The target is a histidine kinase from Actinomycetes, possibly a single domain of it: MQASSLSTSVEEPHGLAAAVENLSGRSALPVTVDIRLPRRLPLSVETTAYFVIAEALTNAAKHSEANRTEVHARLHTDILALSISDDGVGGATPEAGTGLIGLADRVAVADGRLRISSPQGGPTLLRVESPCR

The starting binder is a nanobody (VHH), numbered sequentially along its chain: QVQLVESGGGLVQAGGSLRLSCAASGSISSKNNMGWYRQAPGKQRELVATIDNDGTTKYADSVKGRFTISRDNAKNTVYLQMNSLKPEDTAVYYCRHIQFSGYTLEQYWGQGTQVTVSS

Backbone model:
């Protein structure tokens, strides 16, 4: 009998940090991961954060001419503070096929707030704040 | 910067219809997306439907075929036609407006309108 159980997609990662380290290993760009969370977060928050990070890394690889990315996450007074940045050329807009509206939609489901700054010439900075009850 | 005015909520019997409206005013960017979210007591907020400036729509699976989102760009108004309403559609419905102003994403919410579907 096999002791391990693999019953879901990504086969149920052990929290956000582990999932993001795995994701970063598959990224087309170097990723600096600095996730320091003292506990597991609600599933909806972890899932949303993972999706946001995955989309941000994809956008950096496909649209930004970036050479590197950084992912930072902290828990402050039961609020997940997540940021993803790239050193690319910036200029992200809804028309650029970047999926930014979809990101905002997913963050809203988790009662979070999404902010994006992407001036011409860069950098692109994406921030999420999500309450964790 | 952007104000949202919602109308059209109310009490309706199962199988009935309602039409929600949300008018945006103020400094409206030509690059925007509008839509509707809903939240029932004790549940997480969920997307209902969205529409961008070119008319591209997105629907939650639970409302496909029953709800239709549309917009009038001249009036900066988005509409949600809700047909074949079910008790599980009971929620507060929130209008949401997203736009880019320069290189910064801006997001605005309405105050919400109650929709109650009785059996």
């Amino acid at each position: 009998m096999q002791a391990s159980s693999l019953s879901t997609s990504v086969e149920e990662p052990h929290g956000l940090a582990a999932a993001v380290e795995n994701l970063s290993g598959r990224s087309a760009l170097p990723v600096t991961v600095d996730i320091r969370l003292p506990r597991r977060l609600p599933l909806s928050v972890e899932t949303t954060a993972y999706f946001v990070i995955a989309e941000a890394l994809t956008n950096a690889a496909k649209h930004s001419e970036a050479n590197r990315t950084e992912v930072h996450a902290r828990l402050h007074t039961d609020i997940l503070a997540l940021s993803i940045s790239d050193d690319g050329v910036g200029g992200a807009t809804p028309e650029a096929g970047t999926g930014l509206i979809g990101l905002a939609d997913r963050v809203a489901v988790a009662d979070g707030r999404l902010r994006i700054s992407s001036p011409q010439g860069g950098p692109t900075l994406l921030r999420v704040e999500s309450p964790c009850r | 910067q952007v104000q949202l005015v919602e109308s059209g909520g109310g009490l309706v019997q199962a199988g009935g219809s309602l039409r929600l409206s949300c008018a945006a005013s103020g400094s409206i960017s030509s690059k925007n997306n509008m839509g509707w979210y809903r939240q029932a007591p004790g549940k997480q907020r969920e997307l209902v439907a969205t529409i961008d400036n070119d008319g591209t729509t997105k629907y939650a699976d639970s409302v496909k075929g029953r709800f239709t989102i549309s917009r009038d760009n001249a009036k900066n108004t988005v509409y949600l036609q809700m047909n074949s309403l079910k008790p599980e559609d009971t929620a507060v419905y929130y209008c949401r407006h997203i736009q880019f102003s320069g290189y910064t994403l801006e997001q605005y919410w309405g105050q919400g309108t109650q929709v109650t579907v009785s059996s």

All structures here are modeled, so every effect on binding is a prediction rather than a measurement.

The first variant puts K31L into CDR1 of the starting design, which serves as the initial template, and is predicted to bind more weakly. The binder's K31 forms a salt bridge with E95 in a target loop, which leucine cannot do. The variant has no reliable modeled pose, so the lost charge pair is a likely cause rather than a demonstrated one.

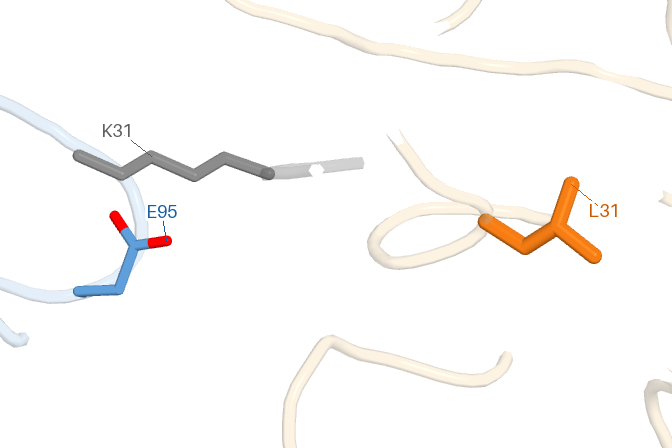
K31L near target E95, with the variant laid onto the template's pose, the old side chain gray, the new one orange and target residues blue. Dashes in these pictures mark polar contacts in a single prediction; a bond that most other predictions lack is treated as absent in the text.

With T50M in CDR2 and I98A in CDR3, the nanobody is predicted to bind far more weakly. Binder T50 has no consistent target contact, while I98 rests against the target's helical I101. Alanine would give up most of that hydrophobic surface, but the complex cannot be modeled with confidence and neither substitution is tested alone.

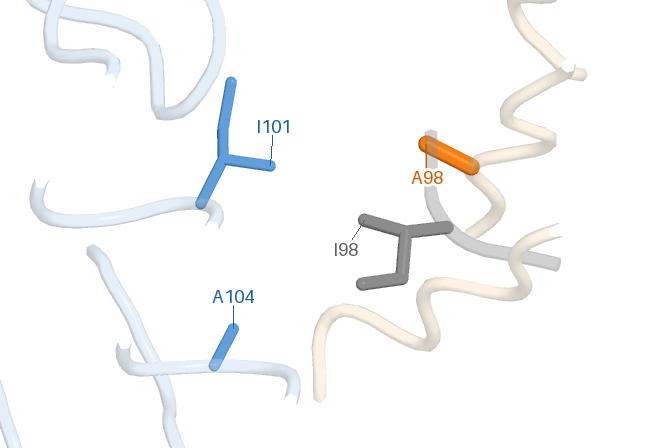
I98A with target I101 and A104.

A variant pairing Y103N and T104I, both in CDR3, is predicted to bind more weakly. Binder Y103 lies against target G91, S118, P119 and Q120, hydrogen bonding to Q120 and, backbone to backbone, to S118. Binder T104 only grazes target I116. Asparagine could not cover the same loop surface as the ring, though the two effects are not separated and the pose is uncertain.

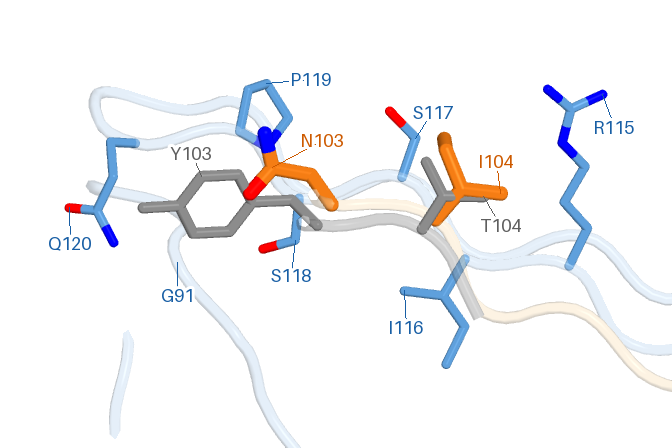
Y103N and T104I with target G91 and the stretch from R115 to Q120.

L105F, in CDR3, is predicted to make the nanobody bind more weakly. Binder L105 sits against I116 on a target strand and shares a backbone hydrogen bond with it. Phenylalanine could in principle keep both interactions, and without a dependable pose the contacts do not explain the result.

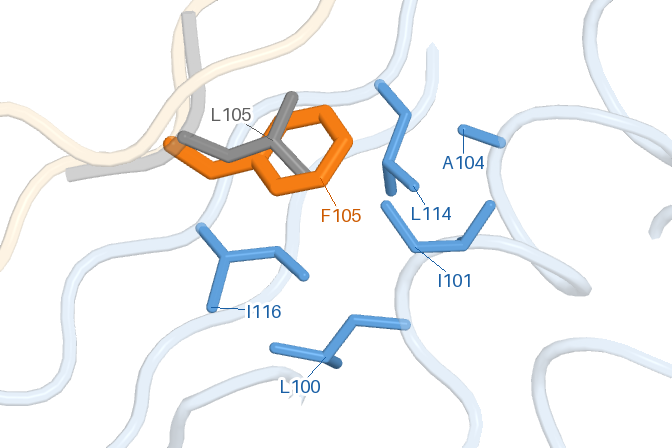
L105F with target L100, I101, A104, L114 and I116.

The CDR3 variant Q107I is predicted to bind far more weakly. Binder Q107 only brushes the target's helical A104 in the template, so little visible contact is at stake. A side chain that branches next to the backbone may fit poorly here, but no convincing pose emerges to check this.

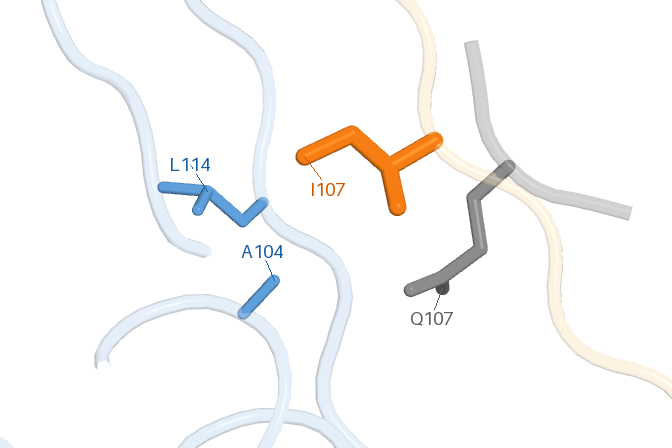
Q107I with target A104 and L114.

Carrying I98V alone, the nanobody is predicted to bind more weakly. Valine is one carbon smaller than the isoleucine that meets target I101. Its placement is unresolved, but the result suggests that this CDR3 position needs enough length to reach the helix.

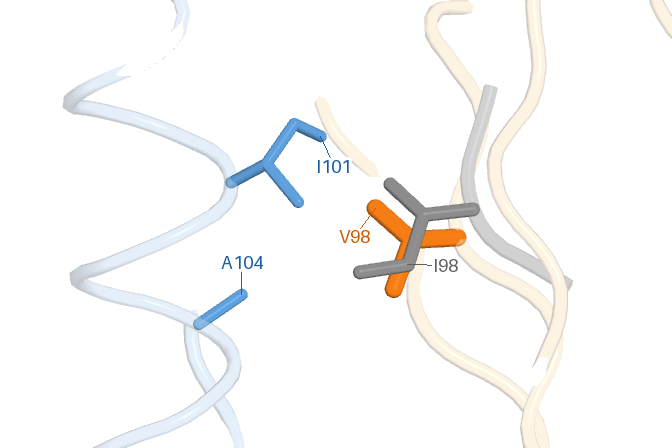
I98V with target I101 and A104.

The variant combining I98L and G102D in CDR3 is predicted to bind far more tightly and becomes the template. Binder L98 rests on target A104, where isoleucine met I101, and position 102 has no consistent contact as either glycine or aspartate. The wider interface shifts too: binder Q44, R45 and T104 gain packing with target V109, D111 and R115, respectively. Binder Y37 loses its hydrogen bond to target D105, and binder F100 and Y103 let go of target L100 and G91. Leucine may seat better on the helix, or aspartate may shape the loop, so the gain belongs to the pair.

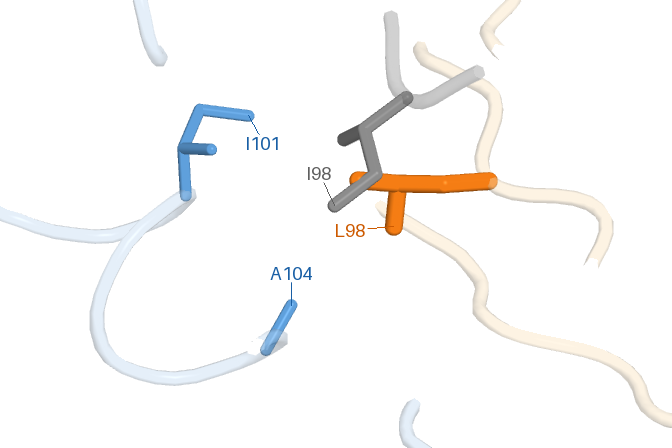
I98L with target I101 and A104.

On this template, Q107R is predicted to bind far more weakly. Binder Q107 is now closely engaged, packing against target A104 and L114, hydrogen bonding to the backbones of A104 and G112, and pairing its own backbone with L114. Arginine has no trustworthy pose. Its large charged group is probably hard to accommodate between the target's helix and strand.

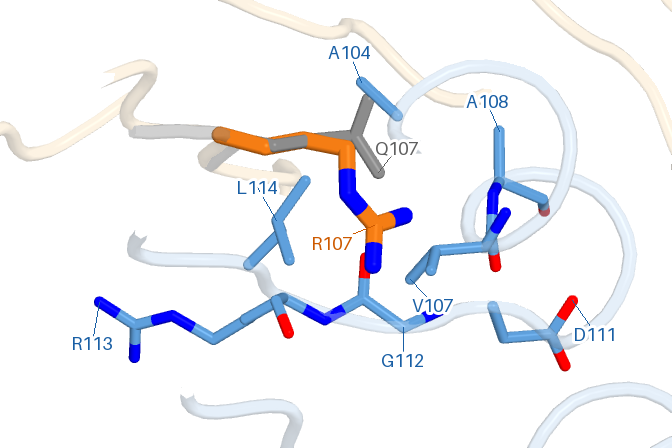
Q107R, laid onto the template's pose, with target A104, V107, A108 and D111 through L114.

T104I on its own is predicted to bind more tightly and is carried forward. Threonine and isoleucine both lie against R115 and S117 on the target strand. Isoleucine keeps the branching that suits an extended backbone and adds nonpolar surface, which may steady this part of CDR3. Next door, binder Y103 gains packing with target G91 and T93 and a hydrogen bond to Q120. The result also points to Y103N as the likelier liability in the earlier pair, although the template has changed since.

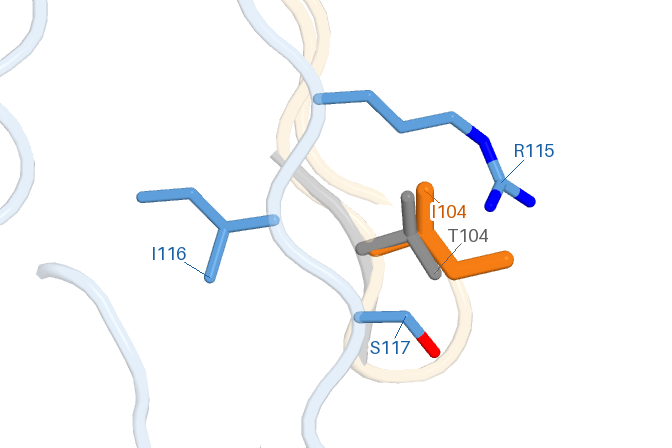
T104I with target R115, I116 and S117.

Together, the CDR3 substitutions F100W and Y103W give a variant predicted to bind more weakly. Binder F100 lies on target T93 and P94, whereas W100 keeps P94, reaches I101 and hydrogen bonds to E95. Binder W103 retains target S118 and P119 but loses G91, T93 and Q120, including the hydrogen bond to Q120. Binder L105 also picks up target L114. The losses at 103 may outweigh these gains, but neither tryptophan is tested separately.

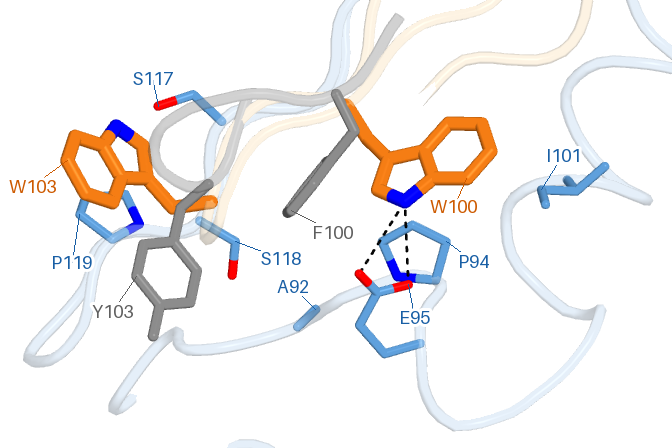
F100W and Y103W with target A92, P94, E95, I101, S117, S118 and P119.

The Y103G variant is predicted to bind more weakly. Glycine preserves the backbone hydrogen bond to target S118 and none of the tyrosine's other contacts, and binder Q107 also disengages from target A104. Backbone pairing alone appears insufficient, with the ring needed to bridge the two target loops.

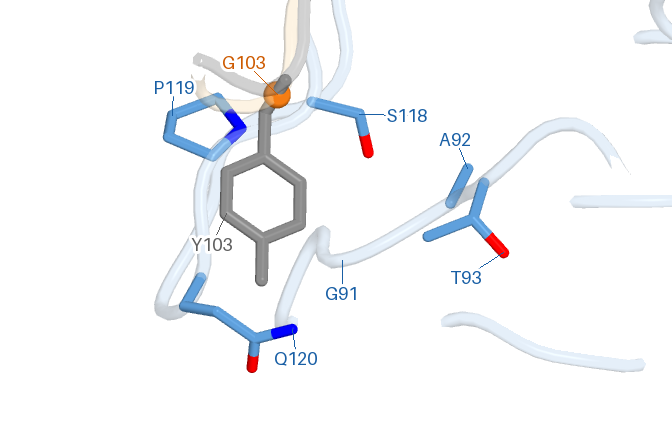
Y103G with target G91, A92, T93, S118, P119 and Q120.

Q107E is predicted to leave the nanobody binding more weakly. The glutamine's hydrogen bonds and packing give way to glancing contacts with target A104, A108 and G112 through L114. Glutamate has nearly the same shape, but cannot donate hydrogen bonds to backbone carbonyls and is costly to bury. Other contacts rearrange: binder L47 and K58 engage target D105 and binder Q44 bonds to the target's V109 backbone, while binder R45, Y103 and L105 lose target D111, T93 and L100, respectively.

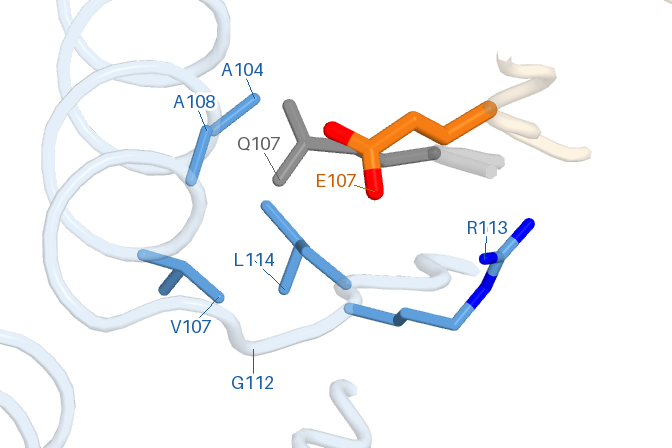
Q107E with target A104, V107, A108, G112, R113 and L114.

With R96W at the base of CDR3, the variant is predicted to bind more weakly. Binder R96 forms a salt bridge with D105 on the target helix, whereas tryptophan only skims D105 and A108. Binder Q107 also loses its hydrogen bond to target A104. Bulk seems to be no substitute for the positive charge.

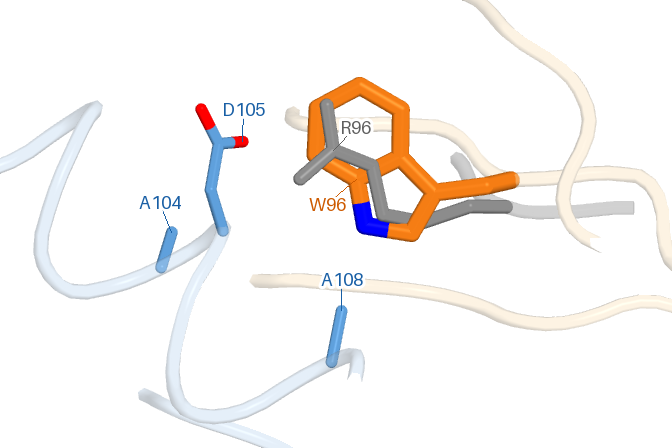
R96W with target A104, D105 and A108.

R96D, at the same position, is predicted to bind far more weakly. Aspartate makes no lasting target contact, and binder Q107 loses its hydrogen bond to target G112 and its packing on L114. Beyond removing the salt bridge, the substitution puts a negative charge near target D105, and repulsion could explain the larger penalty.

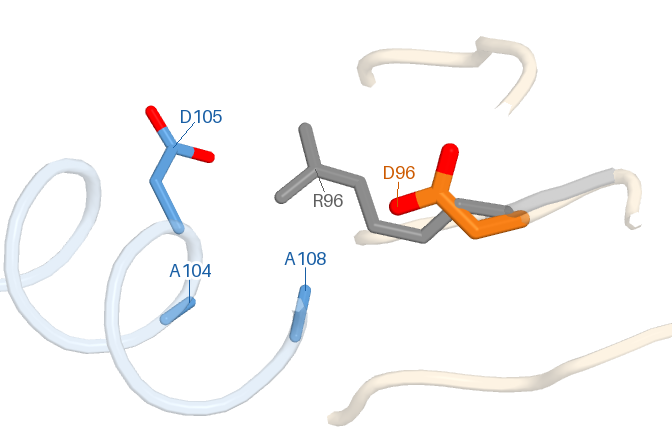
R96D with target A104, D105 and A108.

When L105F is made on the current template, it is predicted to bind about as tightly as the leucine version, which stays in place. Phenylalanine keeps the packing with target L100 and I116 and the backbone bond to I116, and extends to I101, A104 and L114. The site evidently has room for a ring, but more contacts bring no predicted advantage. The different outcome on the starting design shows that a substitution's effect can depend on the surrounding sequence.

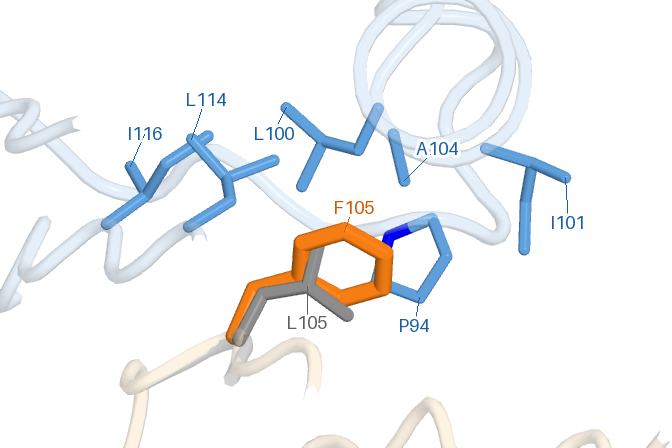
L105F with target P94, L100, I101, A104, L114 and I116.

The Q107M variant is predicted to bind more tightly and takes over as the template. Methionine gives up the side-chain hydrogen bonds to target A104 and G112 but keeps the backbone pairing with L114, and it packs against A104, V107, A108 and L114. Binder Y103 loses its contact with target T93. A flexible, unbranched, neutral side chain seems to suit this largely nonpolar groove, consistent with the weaker predictions for isoleucine, arginine and glutamate.

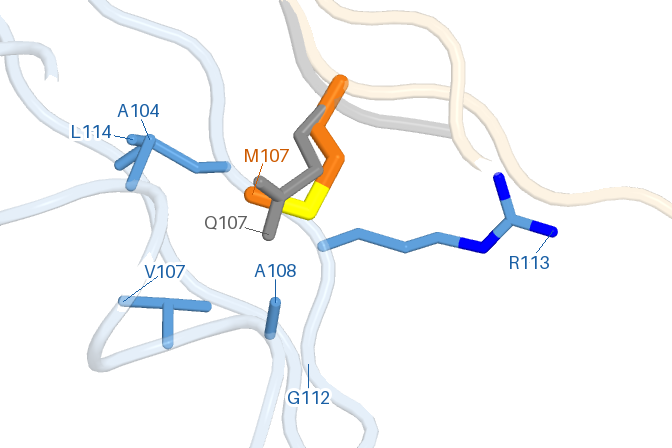
Q107M with target A104, V107, A108, G112, R113 and L114.

With N33I in CDR1, the nanobody is predicted to bind more tightly, and the substitution is kept. Binder N33 touched target I101 in the starting design but has no consistent contact in the template. Isoleucine restores that packing, and binder L98 now reaches I101 as well, suggesting a small hydrophobic cluster around it. Binder M107 trades its contact with target A104 for one with R113.

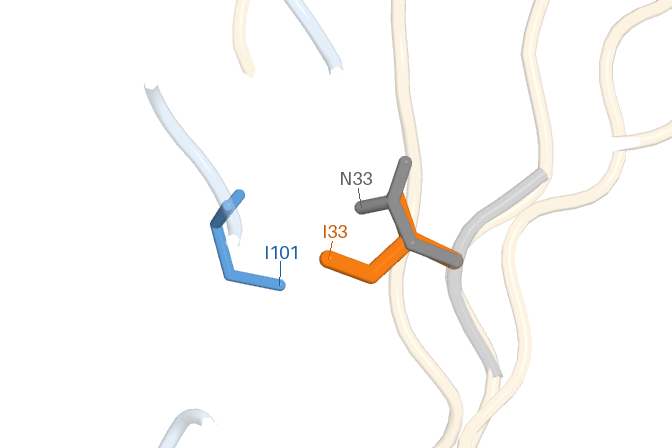
N33I with target I101.

The best design carries N33I, I98L, G102D, T104I and Q107M. It has a confidently modeled interface and is predicted to bind far more tightly than the starting nanobody. Its sequence is: QVQLVESGGGLVQAGGSLRLSCAASGSISSKNIMGWYRQAPGKQRELVATIDNDGTTKYADSVKGRFTISRDNAKNTVYLQMNSLKPEDTAVYYCRHLQFSDYILEMYWGQGTQVTVSS

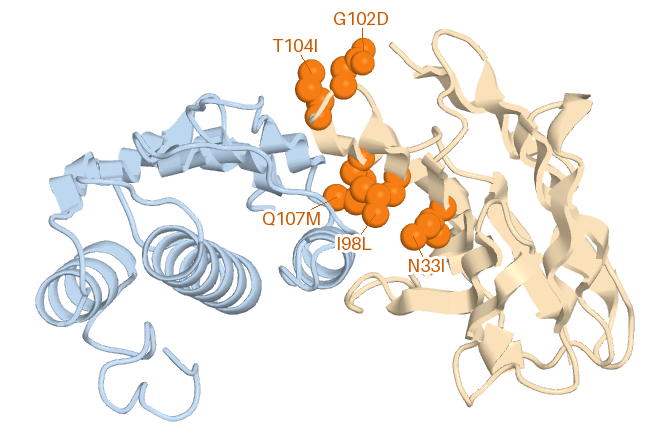
The final complex, with the target pale blue, the binder pale orange and side chains that differ from the start shown as orange spheres.

The predictions favor a binder whose CDR3 runs along the target strand, pairing its backbone through positions 103, 105 and 107 with target S118, I116 and L114. Tyrosine is preferred at 103 to span the neighboring loops, isoleucine at 104 to cover target R115 and S117, leucine or, in the later template, phenylalanine at 105, and methionine at 107 to fill the groove beside the helix. Binder I33 and L98 supply aliphatic cover for target I101 and A104, while binder F100 rests on target T93 and P94. Binder D102 arrived together with L98, so its own contribution is unknown.

Around this core, the models favor positive charges at binder 31 and 96, facing target E95 and D105. The final model also has salt bridges from binder R45 to target D111 and from binder E106 to target R115, with framework Y37 and W109 against target A108, though none of these positions is varied. The predictions argue against removing the charge at 31 or 96, and especially against reversing it at 96. They also disfavor shortening the side chain at 98, giving up the tyrosine at 103, and placing a charged residue or isoleucine at 107.